Student: How does a nanobody hold on to loops that mix histidines, amides and charged groups with a few hydrophobic side chains? Polar groups that give up water need new partners, while nonpolar ones need a close fit. That is the problem at this site on serine O-acetyltransferase from Alphaproteobacteria.

The target sequence is: MQTLVRLQNVAHKLERNKITKLGARVIELIIRLVYGCYLPAGAKIDPTVHFHHNGLAVVVNKLSVIGPNCQIGPQVVLGGRSPIVGAPKLEADVVIHSGAKLIGPITLAQGCIVGANAVVISDVPAFSTAVGVPAKIIQKLT

The starting nanobody is: QVQLVESGGGLVQVGGSLRLSCVVSGSTFSVSRVGWYRQAPGKRREMVADIYASGTTEYAGSVKGRFTISRDNAKKTSYLQMNNVKPEDTGVYYCRLETMNDYWGQGTQVTVSS

Tutor: All structures and binding effects here are inferred by computation, not measured. Numbering is sequential along each chain, with no antibody scheme.

In the starting model, CDR1's Val31 lies against target His50 and Gln71. CDR2 meets target Asn69, Asp93, Gln110, Gly111, Phe127 and Lys140, while CDR3's Met100 sits by target His52, Gly73 and His97. Each mutant changes the binder and is compared with its parent, the best design so far.

Student: Which way do Val31→Asp and Ser54→Gly shift affinity?

Tutor: Downward; predicted affinity drops sharply. In the parent, Val31 packs against target His50 and Gln71, with a backbone hydrogen bond to the latter, and Ser54 hydrogen-bonds to target Asp93 and Gln110. The mutant has no reliable pose. Burying a carboxylate or removing the hydroxyl could each be costly.

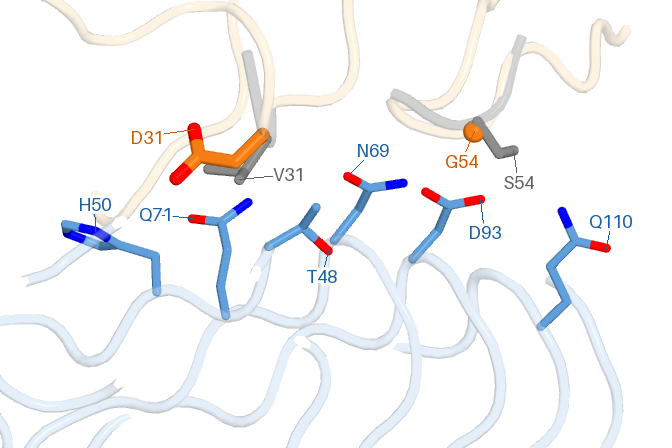
Val31→Asp and Ser54→Gly are laid onto the parent's pose, with old side chains gray, new ones orange, and target residues including His50, Gln71 and Asp93 blue. Throughout, dashed lines are the polar contacts of just the one model drawn; a bond that most other predictions lack is treated as absent in the text.

Student: Is binding impaired by Ser54→Glu with Thr56→Ile?

Tutor: Yes, modelled binding is severely impaired. Both original CDR2 residues hydrogen-bond to target Gln110. No convincing complex emerges, so I can only infer that glutamate repels target Asp93, or that isoleucine leaves that glutamine short of a partner.

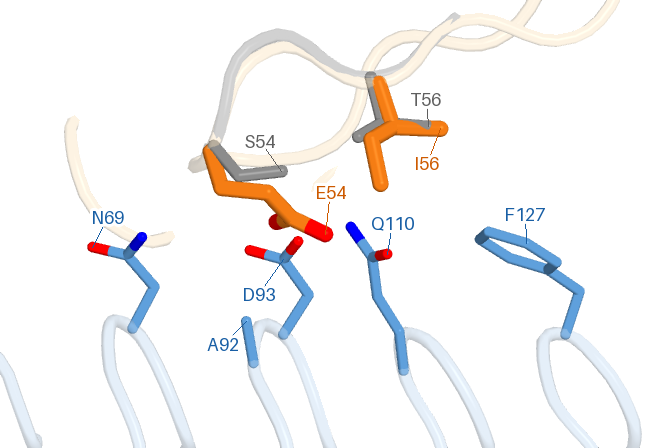
Ser54→Glu and Thr56→Ile are overlaid on the parent's pose near target Asp93, Gln110 and Phe127.

Student: Do Ser30→Tyr and Tyr52→Lys improve or worsen binding?

Tutor: They are predicted to worsen it greatly. Binder Ser30 only grazes target Asn69, but Tyr52 rests against target Asp93, Gly111 and Phe127. The mutant cannot be placed with confidence, perhaps because a flexible lysine is a poor substitute for a broad ring.

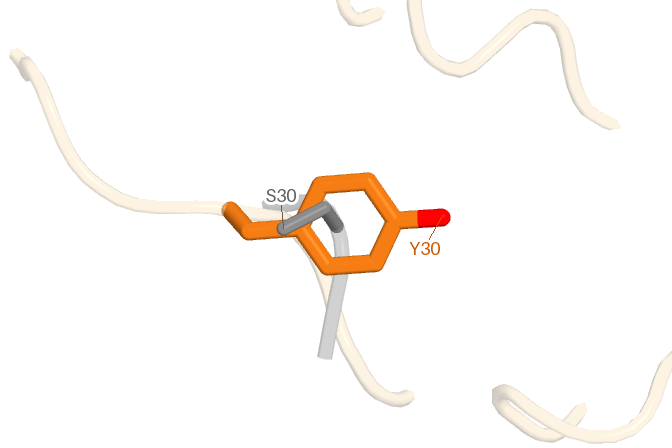
Ser30→Tyr is laid onto the parent's pose, with no target residue close enough to draw.

Student: Where does affinity go with Ser30→Asp and Tyr52→Ile?

Tutor: Far downward, by prediction. Again no dependable pose replaces the tyrosine's contacts. Isoleucine is hydrophobic, so greasiness alone may not suffice there, though the new charge at binder position 30 could also be responsible.

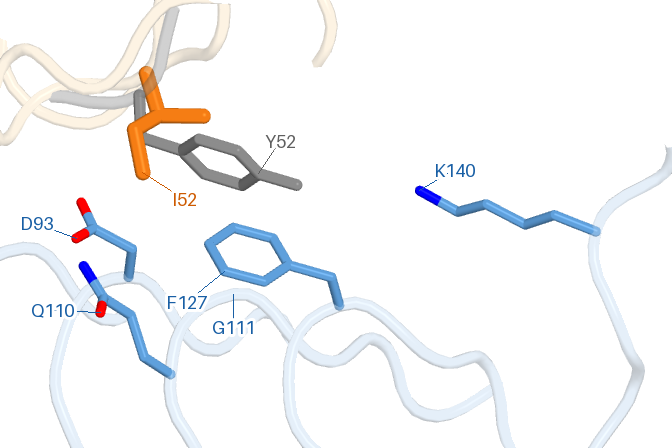
Tyr52→Ile is shown with target Asp93, Gly111 and Phe127.

Student: Do Thr99→Gly and Met100→Phe impair binding?

Tutor: Not at all; predicted binding is enhanced, and this becomes the parent. In CDR3, Phe100 keeps methionine's contacts with target His52, Gln71, Gly73 and His97, loses Ile72, and gains a backbone hydrogen bond to Gln71. Position 99 touches only lightly before and after, and binder Thr56 loses its packing against target Phe127. A ring may suit the histidines, or glycine may let the loop settle.

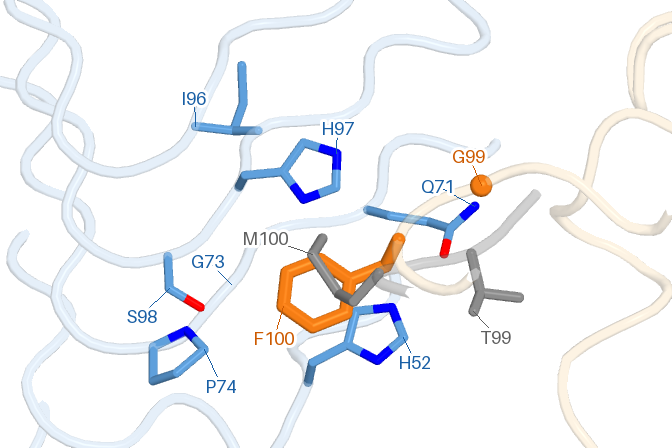
Met100→Phe and Thr99→Gly are shown with target His52, Gln71, Gly73 and His97.

Student: Is binding better or worse with Val31→Leu and Ser54→Leu?

Tutor: Much worse, in the model. Val31 in this parent fits against target Asn69 and Gln71, whereas the mutant finds no trustworthy placement. Leucine may fit differently at 31, and at 54 its side chain cannot hydrogen-bond to target Asp93 or Gln110.

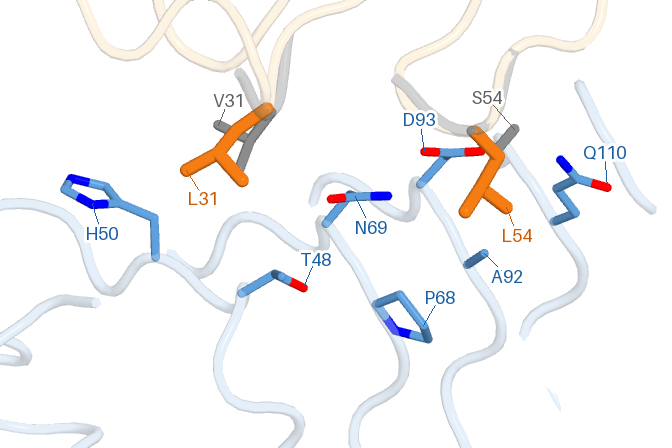
Val31→Leu and Ser54→Leu are overlaid on the parent's pose near target His50, Asn69, Asp93 and Gln110.

Student: Predict the direction for Thr28→Arg with Val31→Thr.

Tutor: Downward; affinity is expected to fall steeply. Binder Thr28 only brushes target His52, while Val31 packs into the site. Threonine has nearly valine's shape, so its polarity may be the trouble, but so may the bulky arginine. The mutant's pose is too uncertain to decide.

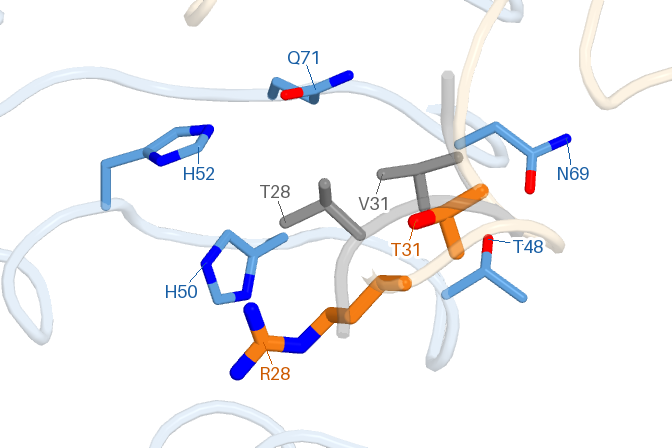
Val31→Thr and Thr28→Arg are shown with target His50, His52, Asn69 and Gln71.

Student: Does binding suffer with Thr56→Gln and Phe100→Asn?

Tutor: Yes, predicted binding suffers badly, with no credible pose. Small, polar asparagine probably cannot replace the ring's packing against target His52 and His97. Glutamine at 56 may also be too long to preserve the hydrogen bond to target Gln110.

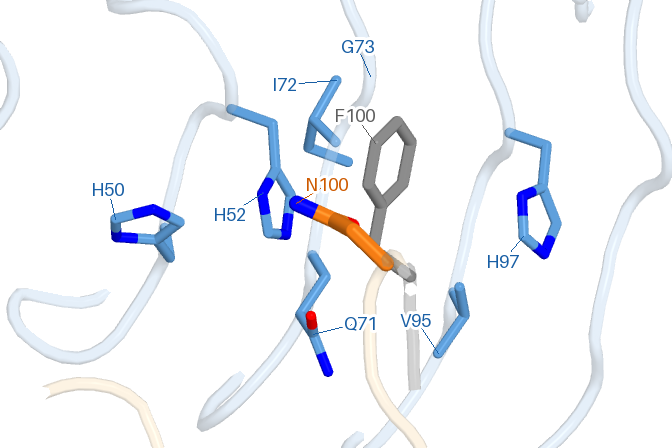
Phe100→Asn is laid onto the parent's pose beside target His52, Gln71 and His97.

Student: Can you tell me whether Glu58→Lys and Phe100→Leu improve or worsen binding?

Tutor: They improve predicted binding, and both are carried forward. CDR2's position 58 trades a salt bridge with target Lys140 for packing against target Phe127, plausibly through lysine's hydrocarbon stretch. Leu100 keeps target His52, Gln71 and Gly73 and adds Ile72 and Val95, giving up His97 and the backbone hydrogen bond. Neither change can take sole credit, but the salt bridge appears dispensable here.

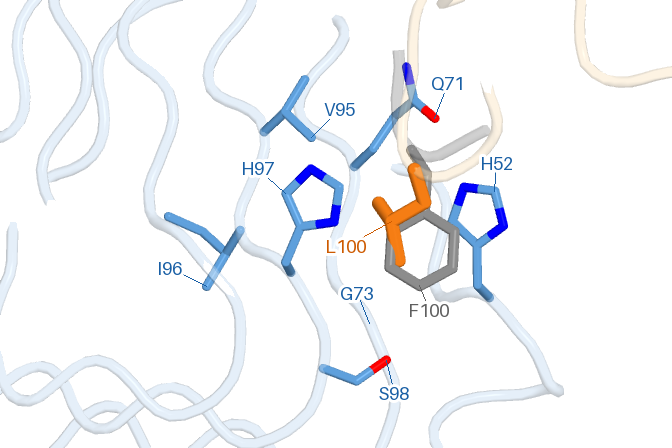
Phe100→Leu is shown with target His52, Gln71, Gly73 and Val95.

Student: How do Lys58→Ile and Gly99→Tyr move affinity?

Tutor: Strongly downward, as computed. The parent's Lys58 leans on target Phe127, and Gly99 skims target Gln71, Val95 and His97. The mutant has no settled pose. Tyrosine might crowd the interface or restrict a backbone bend that glycine allows.

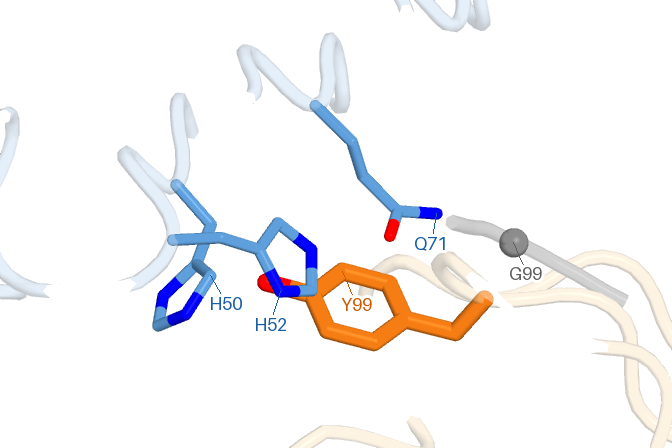
Gly99→Tyr is overlaid on the parent's pose near target His50, His52 and Gln71.

Student: Is binding impaired by Tyr52→Gly and Ser54→Asn?

Tutor: Yes, heavily, in a prediction that yields no reliable complex. Both original residues contact target Asp93. Glycine removes the ring's packing surface, and asparagine, although polar, may not reproduce serine's hydrogen-bond geometry.

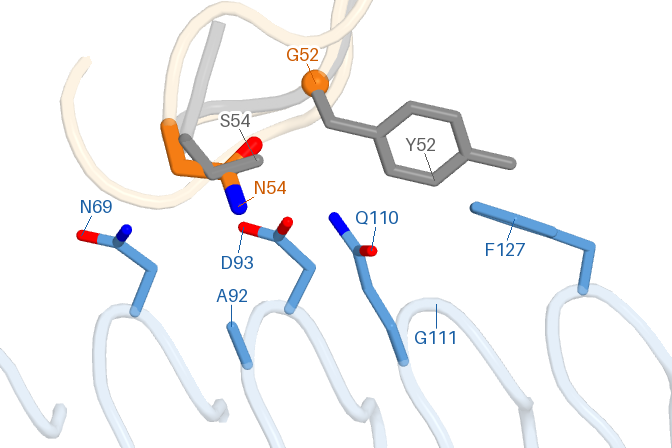
Ser54→Asn and Tyr52→Gly are laid onto the parent's pose near target Asp93, Gln110, Gly111 and Phe127.

Student: Do Ala53→Asp and Gly99→Tyr help or hurt?

Tutor: They hurt predicted binding greatly, leaving the pose unresolved. Binder Ala53 packs against target Asn69, where a carboxylate may be hard to accommodate. Tyr99 has now fared badly alongside two different changes, which casts suspicion on it without isolating it.

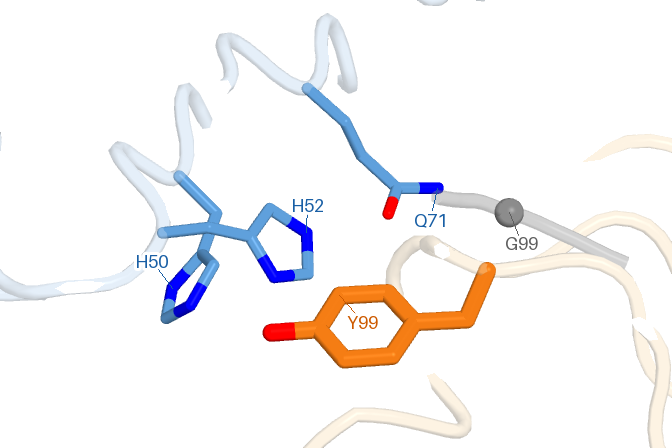
Gly99→Tyr is placed on the parent's pose beside target His50, His52 and Gln71.

Student: Which way does affinity shift with Val31→Ile and Glu98→Gln?

Tutor: Upward; predicted affinity rises, making this the parent. Ile31 retains valine's packing against target His50, Asn69 and Gln71 and its backbone bond. Position 98 sheds its charge and still only grazes target Gln71. Binder Ser32 and the Leu100 backbone gain hydrogen bonds to that glutamine, while Leu100 stops packing against target Gln71 and Ile72, and binder Thr28 against target His50. The loops may be settling into better hydrogen bonding, through either change.

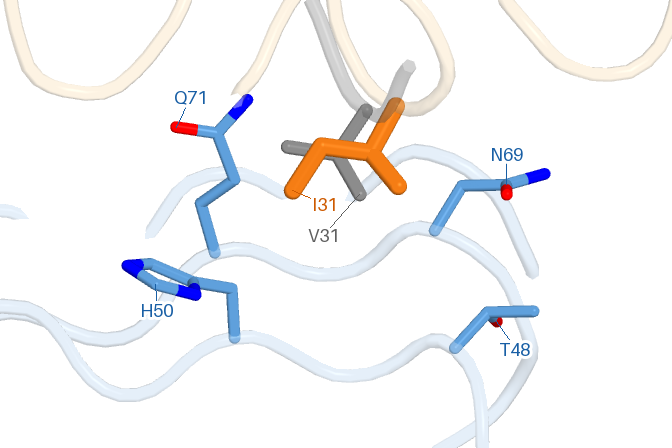
Val31→Ile is shown with target Thr48, His50, Asn69 and Gln71.

Student: Do Ser54→Lys and Lys58→Ser impair binding?

Tutor: Yes, modelled binding is impaired. Lys54 loses serine's hydrogen bonds to target Asp93 and Gln110 and merely brushes them, so an opposite charge nearby does not guarantee a salt bridge. Ser58 loses target Phe127 and finds no lasting contact.

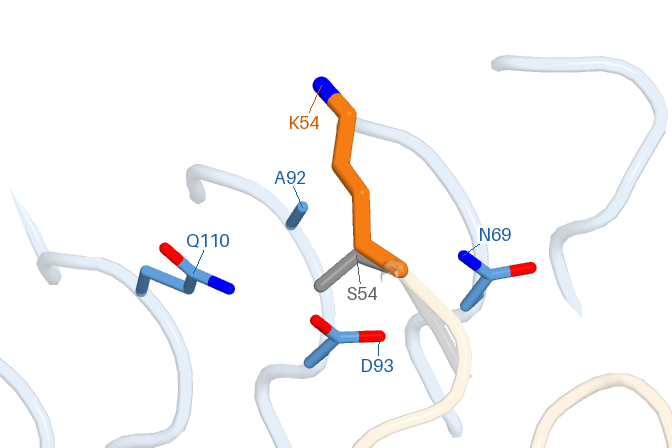
Ser54→Lys is shown with target Asn69, Ala92, Asp93 and Gln110.

Student: Do Ser30→Val and Ser54→Arg improve or worsen binding?

Tutor: They are expected to worsen it greatly. Val30 loses a faint contact with target Asn69. Arg54 packs against target Ala92 and Asp93 but makes none of serine's hydrogen bonds, which looks like a poor exchange.

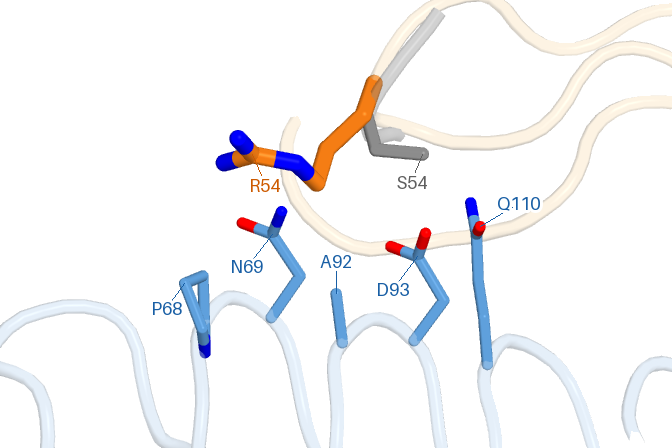
Ser54→Arg is shown with target Ala92, Asp93 and Gln110.

Student: What direction do you predict for Ile31→Glu and Leu100→Glu?

Tutor: Downward; computed affinity plunges, and no pose is convincing. The parent's hydrophobic side chains cover target His50 from position 31, and His52 and His97 from position 100. Carboxylates there would probably lose water without adequate compensation, since histidines are often uncharged.

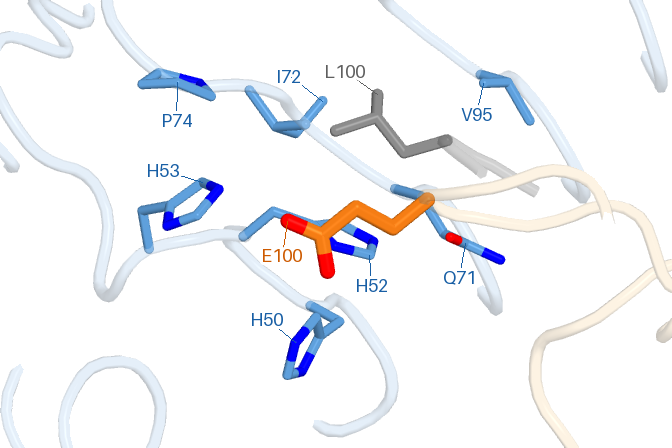
Leu100→Glu is overlaid on the parent's pose near target His52, Gln71 and Val95.

Student: Is binding impaired by Ala53→Asn and Leu100→Ile?

Tutor: Yes, severely, according to the prediction. Asn53 adds a hydrogen bond to target Asn69, and Ile100 swaps target Gly73 for Val95. However, binder Ile31 loses its packing against target Asn69 and Gln71, and binder Ser32 its hydrogen bond. Changes that look harmless locally may be dislodging CDR1.

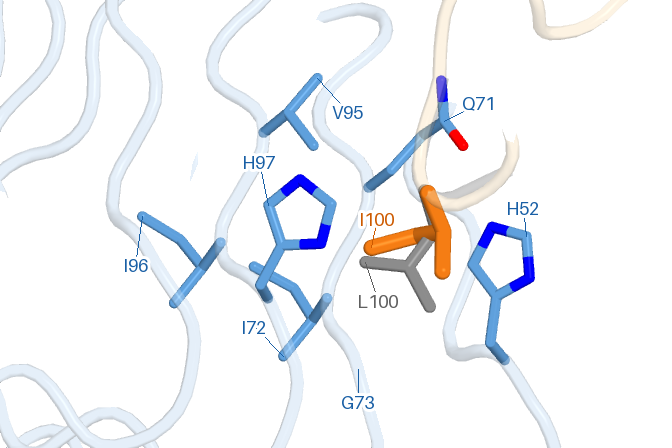
Leu100→Ile is shown with target His52, Gln71, Val95 and His97.

Student: Is binding better or worse with Gly99→Thr and Leu100→Met?

Tutor: Worse, as modelled. Both restore starting residues. Thr99 touches as lightly as glycine, and Met100 packs more widely, adding target Gln71, Ile72, Val95 and Ile96. Yet the hydrogen bonds to target Gln71 from binder Ser32 and the position 100 backbone disappear, and they may matter more than the extra packing.

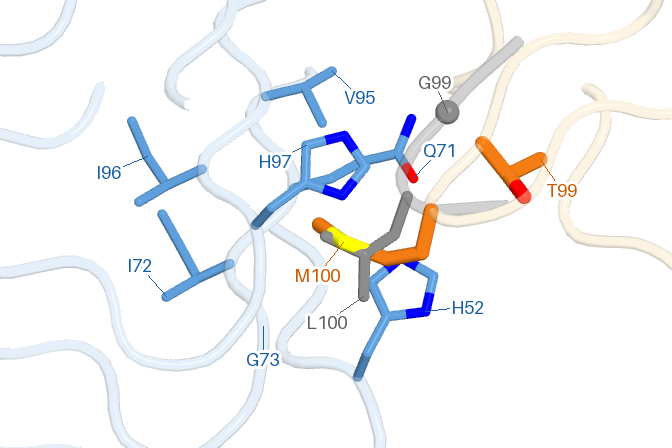
Leu100→Met and Gly99→Thr are shown with target His52, Gln71, Ile72, Val95 and His97.

Student: Which design comes out best overall?

Tutor: The one carrying Val31→Ile, Glu58→Lys, Glu98→Gln, Thr99→Gly and Met100→Leu. It is predicted to bind far better than the start, with a confidently modelled interface.

Its sequence is: QVQLVESGGGLVQVGGSLRLSCVVSGSTFSISRVGWYRQAPGKRREMVADIYASGTTKYAGSVKGRFTISRDNAKKTSYLQMNNVKPEDTGVYYCRLQGLNDYWGQGTQVTVSS

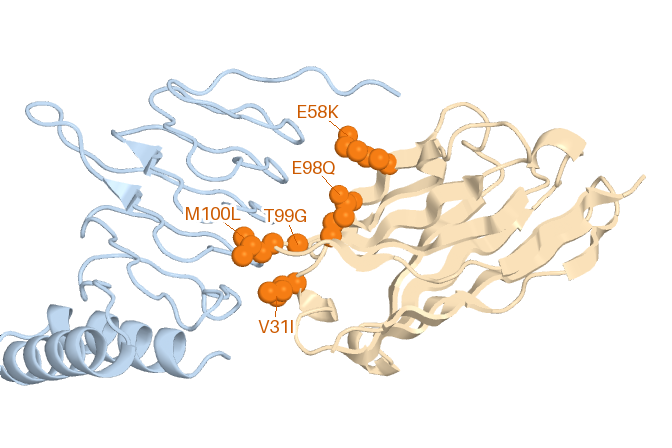
The whole final complex shows the target in pale blue and the binder in pale orange, with side chains that differ from the start as orange spheres.

Student: So what does this target want from a binder?

Tutor: Because the changes came in pairs, individual preferences are inferences. The predictions favor hydrogen bonds to target Gln71 from binder Ser32 and the backbones of 31 and 100, flanked by hydrophobic packing. Isoleucine serves at 31, and leucine or phenylalanine at 100, beside glycine at 99 and glutamine at 98.

In CDR2, they favor Tyr52's ring against target Gly111 and Phe127, a small Ala53 against target Asn69, and short hydroxyl side chains: Ser54 for target Asp93 and Gln110, and Thr56 for that same glutamine. Binder Lys58 can pack against target Phe127, though binder Arg33 lies near the like charge of target Lys140, an untested liability.

They disfavor acidic or polar side chains at 31 and 100, tyrosine at 99, and every replacement tried for Tyr52, Ala53 or Ser54. They also argue against gaining local contacts at the expense of the hydrogen bonds to target Gln71 and Asp93.